Q: This site on aldoketomutase from the Terrabacteria group mixes acidic side chains and exposed backbone with a small hydrophobic patch. How can an antibody Fv satisfy the polar groups while covering the greasy ones?

The target: MSFKMIHENYNVSDLDKSIKFYNDALDLHEVRRKTTDDFIIAYLSNDSSDFELELTWLKEHPQAYDLGECEFHLAFKADDYKAAHKKHEEMGCICFENPEMGIYFIEDPDGYWLEILP

The starting antibody: VH: QVQLQESGPELVKPGASVKISCKASGYISVNNGISWVKQSNGKSLEWIGIIKLADGETNYNQKFKGKATLTVDQASSTAYMQLNSLTSEDSAVYYCVRGHVKSSVNIYWGQGTTLTVSS VL: DIVLTQSPSSIYASLGERVTLTCKASQDISDNLNWFQQKPGKSPKTLIYRASILRDGVPSRFSGGGSGQDYSLTISSLEFEDIGIYYCLQLSNMRMTFGGGTRLEIK

Folding the sequences together gives this model.
Amino acid sequence: MSFKMIHENYNVSDLDKSIKFYNDALDLHEVRRKTTDDFIIAYLSNDSSDFELELTWLKEHPQAYDLGECEFHLAFKADDYKAAHKKHEEMGCICFENPEMGIYFIEDPDGYWLEILP
Amino acid sequence: QVQLQESGPELVKPGASVKISCKASGYISVNNGISWVKQSNGKSLEWIGIIKLADGETNYNQKFKGKATLTVDQASSTAYMQLNSLTSEDSAVYYCVRGHVKSSVNIYWGQGTTLTVSS
Amino acid sequence: DIVLTQSPSSIYASLGERVTLTCKASQDISDNLNWFQQKPGKSPKTLIYRASILRDGVPSRFSGGGSGQDYSLTISSLEFEDIGIYYCLQLSNMRMTFGGGTRLEIK
Repeated sequence: MSFKMIHENYNVSDLDKSIKFYNDALDLHEVRRKTTDDFIIAYLSNDSSDFELELTWLKEHPQAYDLGECEFHLAFKADDYKAAHKKHEEMGCICFENPEMGIYFIEDPDGYWLEILP
Repeated sequence: QVQLQESGPELVKPGASVKISCKASGYISVNNGISWVKQSNGKSLEWIGIIKLADGETNYNQKFKGKATLTVDQASSTAYMQLNSLTSEDSAVYYCVRGHVKSSVNIYWGQGTTLTVSS
Repeated sequence: DIVLTQSPSSIYASLGERVTLTCKASQDISDNLNWFQQKPGKSPKTLIYRASILRDGVPSRFSGGGSGQDYSLTISSLEFEDIGIYYCLQLSNMRMTFGGGTRLEIK
């Protein structure tokens, strides 16, 4: 018996802004969507993985989310780490750097941390 | 491409009010804020206060409470600082400064707005 | 409030010299320190963030160091264009503070 990691979900306050961020910063694009009167779930991915990032927008929660201590992150491996860093620095989305470990973090519109490593 | 564009120079009379704008372009997260900084005589820097672009939360230097009021238009990503009851001591260059409110990253400076209060 | 104390207040140095300025914080700020430069009549320009990371486009002769409460900015070989005032800055808990500045002049 085995288990496969298939997605991570982030609740977001502005779905279009978040989709644009993940497209611009991480080359993720929407692969499918579920729409109801009460919520929208956009599923983002790219060609390098079956794993999906879910972005959930709730009609009844239009305000920003409290992420608590925010002691979690989703990691991405960059095929060109130096170019990625330059891109993210120019974009203005870097929120933390650890040069000794060779990693840095970017922050999405709602404050979710994304780790970038080589 | 992060940019901050401040409104142009102001010449105003003592006792009047003025409202200076700072339009932020580029990527903005929930943790990005605009600080306002006063520079007198090309030397001293004084922090006036900060406002978050996403929700309008503020924090003021106590010295400037009552003098300065910070607001934001979230739709246009534009921060405003209103200065009241102007005197010649308010004549200075005022900078808007973008930054992450928790981690001192993404510090970008506007071009400055010169305010002259002429008696 | 986090107080940043810069020294020296002024430096007079020759072209090509190594120049070091310091910034001391009143408490541990965990490398959350920026350095910025202001040339006469110009707006400030960020040089270094997170104590040691150069902003893209800043000449490699600039470097930052230190940790905890004690930080430094070094110019390895002074150039004429480096004339100006240098400040340290931190922003945390919705409050910004900065040092008094170090004026750099060339002999």

A: It starts with heavy-chain CDR-H1 around target F21 and E107 to D110, CDR-H3 along target G92 to C95, and light-chain CDR-L2 near target E89 and E97. Numbering is sequential along each chain. All structures and outcomes here are computed, not measured.

Q: Do heavy-chain Y27S and light-chain R50I strengthen the hold on the target?

A: Yes, predicted binding strengthens. In CDR-H1, serine keeps touching target F21 and M91 and adds a backbone hydrogen bond with M91. It gives up tyrosine's packing against target C93, D108 and P109 and its bonds to the E107 and D108 backbone. In CDR-L2, arginine lies against target F96 and bonds to the E97 backbone, whereas isoleucine only grazes E97. These losses do not explain the gain. This mutant becomes the reference, the best design so far, on which further replacements are made.

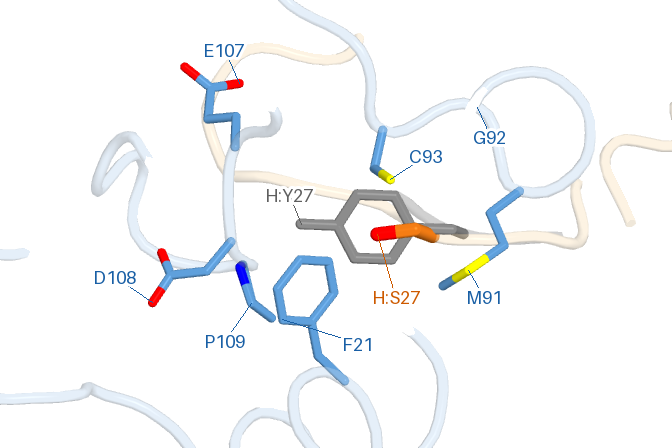
Heavy-chain Y27S near target F21, M91 and P109, with the old side chain gray, the new one orange and the target blue. Each close-up shows one of several predicted models, with close polar atoms joined by dashes; the text counts only contacts that most of the models share.

Q: Is binding preserved, improved or reduced following light-chain I50A and I53V?

A: Improved, by prediction. Alanine settles against target E97, while valine, also in CDR-L2, keeps its E97 contact and loses target P99. Smaller side chains may let this loop sit closer, though neither can take sole credit. Both carry forward.

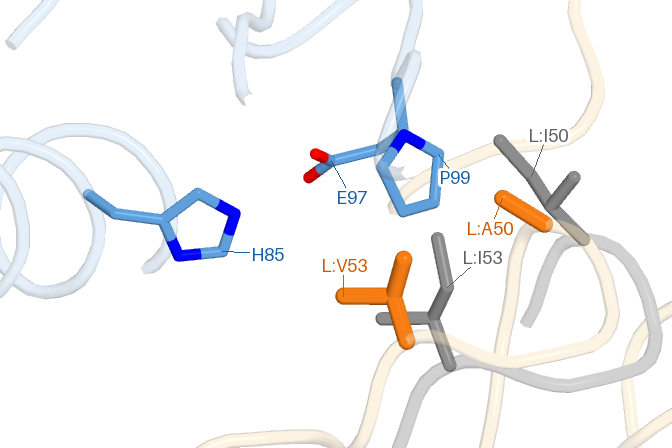
Light-chain I50A and I53V near target H85, E97 and P99.

Q: How do heavy-chain I28E and Y108R rate for affinity: positive, negative or null?

A: Strongly negative in the prediction. The backbone bond from heavy-chain 28 to target K17 disappears, as does the CDR-H3 tyrosine's bond to the target E89 backbone. Glutamate merely brushes target P109, and arginine finds no lasting partner. Heavy-chain V2 and V30 also lose backbone bonds while N32 gains a bond to target G92, suggesting a shifted fit. The reference stays.

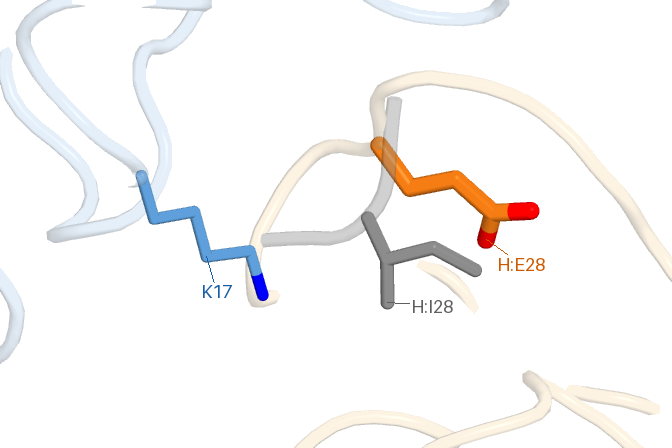
Heavy-chain I28E near target K17.

Q: Does the mutant with heavy-chain N31K and S103M hold on more tightly?

A: Seemingly not; its modelled grip loosens greatly. In the reference, N31 hydrogen-bonds to target E107, and S103 in CDR-H3 just reaches target C95. Lysine might seem a natural partner for glutamate, but the mutant cannot be placed reliably, so its contacts are unknown.

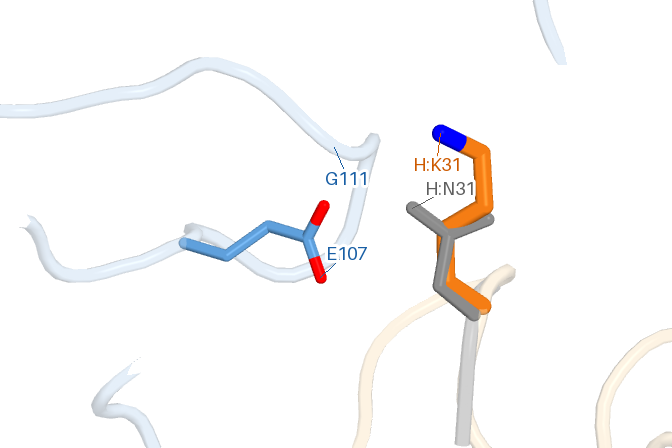
Heavy-chain N31K near target E107 and G111.

Q: Do heavy-chain V30F and light-chain S52G strengthen binding?

A: No, predicted binding gets much weaker. Phenylalanine keeps the backbone bond to target P109 but rests against target A64 instead of D110. Glycine loses a faint contact with target P99. Extra bulk in CDR-H1 or a floppier CDR-L2 could be responsible.

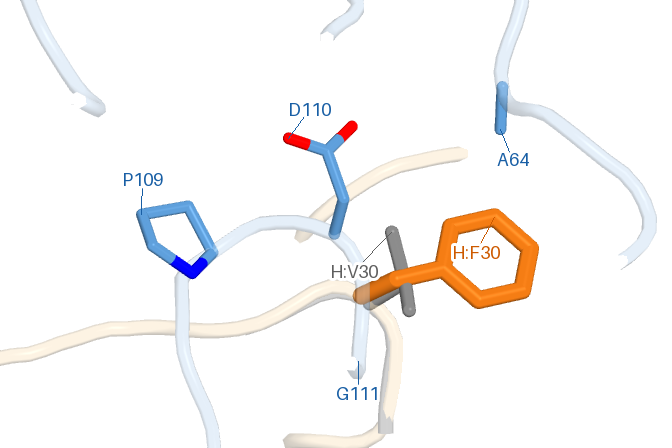
Heavy-chain V30F near target A64, P109 and D110.

Q: What becomes of binding following heavy-chain V101A and light-chain A50R?

A: It is sharply reduced in the model. Heavy-chain 101, in CDR-H3, has no stable target contact in either form. Arginine trades alanine's packing against target E97 for F96 and forms no salt bridge. That fits a preference for a small residue here, although V101A could alter its own loop's shape.

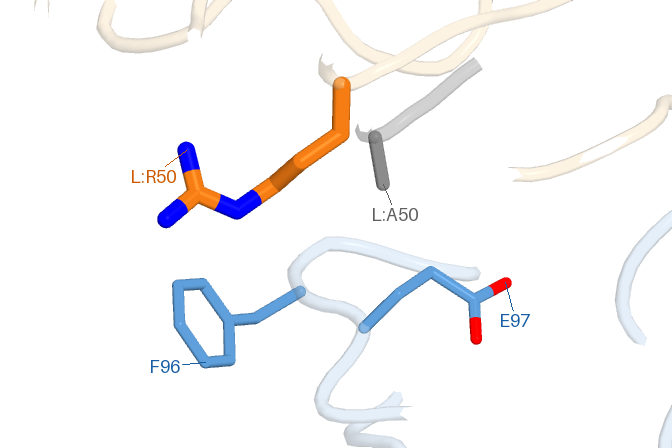
Light-chain A50R near target F96 and E97.

Q: Are heavy-chain S27M and light-chain V53N positive, negative or null for affinity?

A: Negative, most likely, and by a large computed margin. Methionine keeps the backbone bond to target M91 and reaches C93, D108 and P109, while asparagine still touches target E97. However, light-chain D56 loses its contacts with target K86 and E89, so a disturbed CDR-L2 may outweigh the added packing.

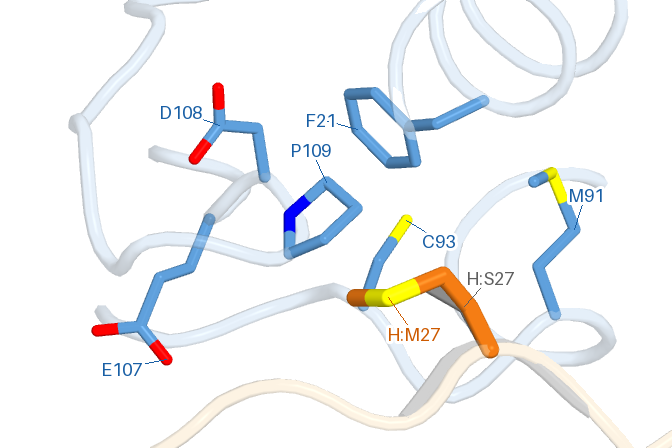
Heavy-chain S27M near target F21, C93 and P109.

Q: Does the mutant with heavy-chain G26M and light-chain Y49F grip more tightly?

A: Seemingly not; its predicted grip is far looser. In the reference, G26 in CDR-H1 skims target M91, and the framework residue Y49 hydrogen-bonds to target E89 and E97. Phenylalanine lacks the hydroxyl for those bonds, and replacing glycine may strain the loop. No dependable structure emerges to separate these explanations.

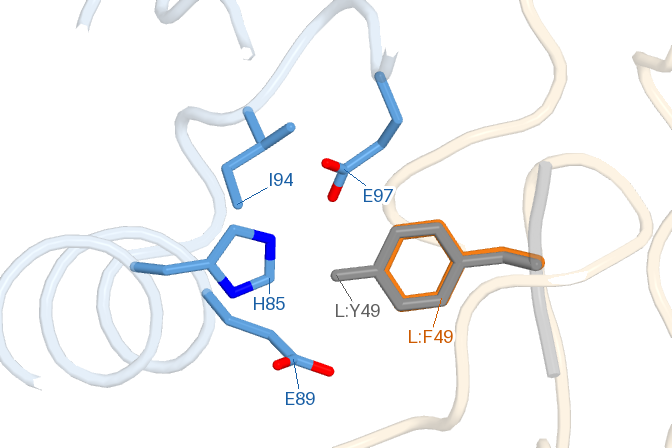
Light-chain Y49F near target E89 and E97.

Q: Do heavy-chain S27K and N31H strengthen the hold?

A: No, binding is expected to get much weaker. A charge replaces the serine beside hydrophobic target F21 and M91, and a larger ring replaces the amide bonded to target E107. Either could fit poorly, but the mutant's placement is too uncertain to tell.

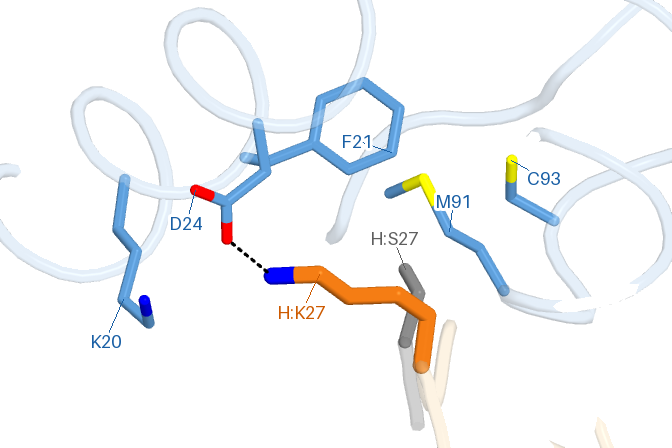
Heavy-chain S27K near target F21, D24 and M91.

Q: Is binding preserved, improved or reduced following heavy-chain V30R and I107Y?

A: Reduced, according to the prediction. Arginine retains valine's contacts with target P109 and D110, adds bonds to the Y65 and D110 backbone, and touches G111. Neither residue at heavy-chain 107, in CDR-H3, steadily engages the target. The contacts do not account for the decline.

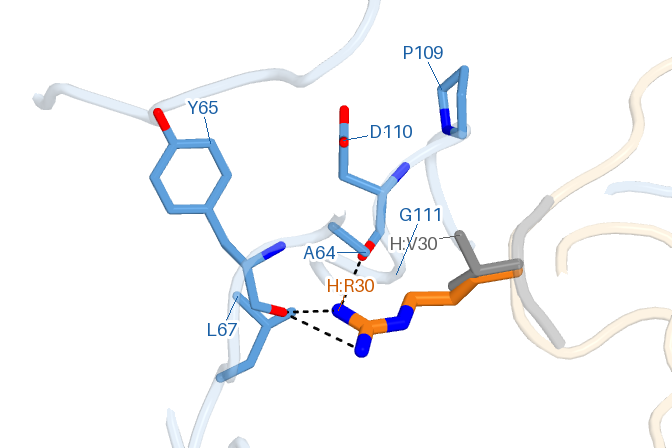
Heavy-chain V30R near target Y65, D110 and G111.

Q: How do heavy-chain V30N and light-chain A50Y rate?

A: Negative for predicted affinity. Asparagine keeps the backbone bond to target P109 but loses valine's packing against D110. Tyrosine touches target E97 as alanine does, so its bulk brings no new partner. Either replacement may contribute.

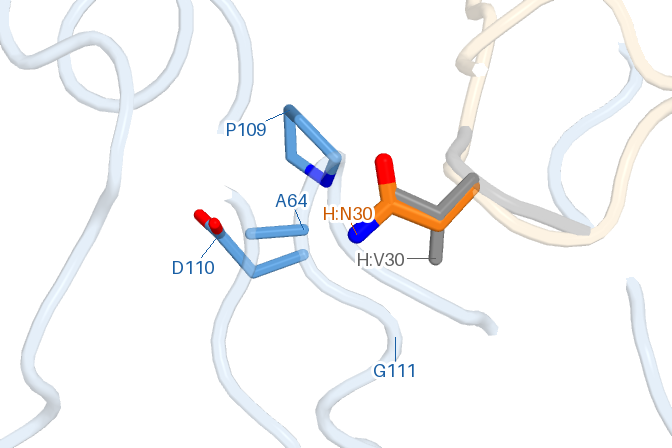
Heavy-chain V30N near target P109 and D110.

Q: Does the mutant with heavy-chain S27G and Y108K hold on more tightly?

A: Seemingly not; its computed grip loosens. Glycine gives up serine's contacts with target F21 and M91, and lysine loses tyrosine's bond to the target E89 backbone. Heavy-chain R98 also lets go of target G92. Like arginine earlier, lysine at heavy-chain 108 finds no steady partner despite the acidic surface.

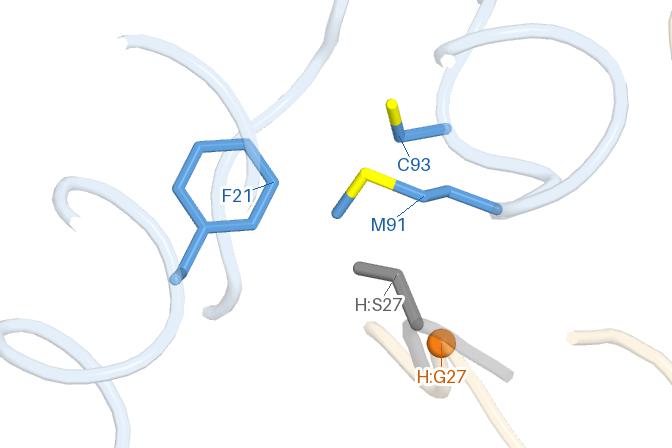
Heavy-chain S27G near target F21, M91 and C93.

Q: Do heavy-chain S27Y and I28F strengthen binding?

A: Yes, modelled binding strengthens, making this the new reference. Tyrosine exchanges serine's backbone bond with target M91 for bonds to the E107 and D108 backbone, and again spreads across F21, M91, C93, D108 and P109. Phenylalanine keeps isoleucine's backbone bond to target K17. Tyrosine supplies the visible gains, but its earlier removal also accompanies an improvement, so the partner replacements may matter in both cases.

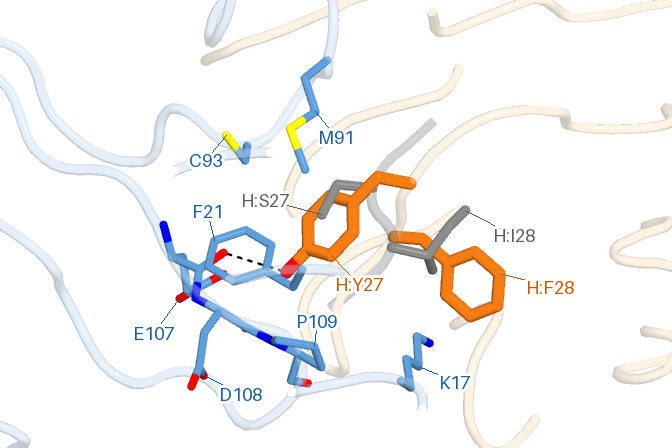
Heavy-chain S27Y and I28F near target K17, F21, M91 and D108.

Q: How does binding fare following heavy-chain S29G and light-chain R55D?

A: It is greatly reduced in the prediction. In CDR-H1, glycine loses serine's hydrogen bond to target E107 and most of its contact with P109. In CDR-L2, an arginine resting against target E89 becomes a like charge beside it, and light-chain D56 now lies near E89 too. Repulsion and the lost bond plausibly both count.

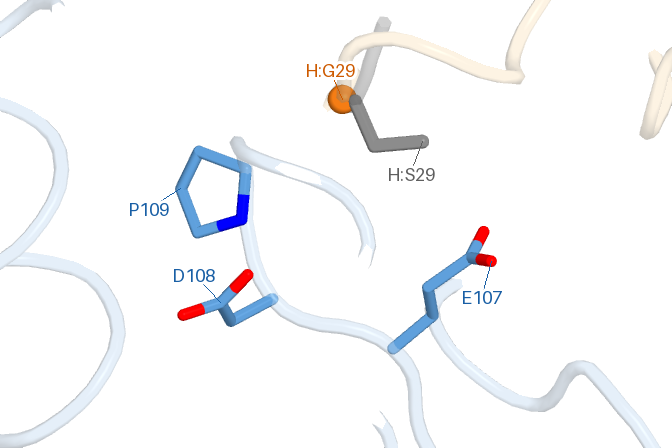
Heavy-chain S29G near target E107, D108 and P109.

Q: Are heavy-chain V30I and N31A positive, negative or null?

A: Strongly negative for expected affinity. Isoleucine reproduces valine's contacts with target P109 and D110, whereas alanine loses the hydrogen bond to target E107 and hardly reaches it. That points toward N31A, although no mutant isolates it.

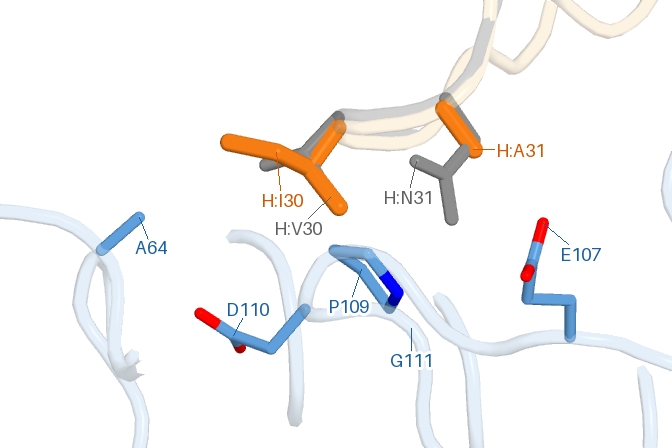
Heavy-chain V30I and N31A near target E107, P109 and D110.

Q: Which design comes out best overall?

A: The one that differs from the start by heavy-chain I28F and light-chain R50A and I53V. Its predicted binding is far better than the starting antibody's, with moderate confidence in the modelled interface.

Its sequence: VH: QVQLQESGPELVKPGASVKISCKASGYFSVNNGISWVKQSNGKSLEWIGIIKLADGETNYNQKFKGKATLTVDQASSTAYMQLNSLTSEDSAVYYCVRGHVKSSVNIYWGQGTTLTVSS VL: DIVLTQSPSSIYASLGERVTLTCKASQDISDNLNWFQQKPGKSPKTLIYAASVLRDGVPSRFSGGGSGQDYSLTISSLEFEDIGIYYCLQLSNMRMTFGGGTRLEIK

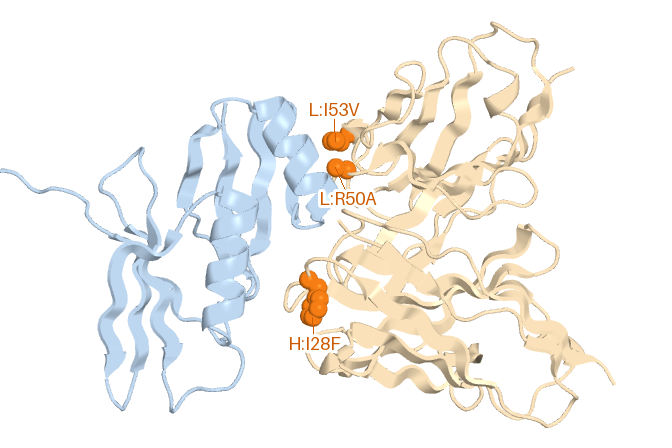
The final complex, with the target pale blue, the binder pale orange and side chains that differ from the start as orange spheres.

Q: What does this target want from a binder?

A: The predictions favor neutral hydrogen-bond donors facing its acids: heavy-chain S29 and N31 at target E107, and light-chain Y49 at target E89 and E97. In the favored design, heavy-chain Y27 covers the hydrophobic patch with F28 next to it, compact V30 sits against target P109 and D110, and heavy-chain R98, N106 and Y108 bond to exposed target backbone. Small nonpolar residues appear to suit light-chain 50 and 53.

The predictions disfavor an acid at light-chain 55, bulk at light-chain 50 or heavy-chain 30, and swapping heavy-chain N31 or Y108 for a positive charge. Because the replacements come in pairs, each single-position preference remains an inference.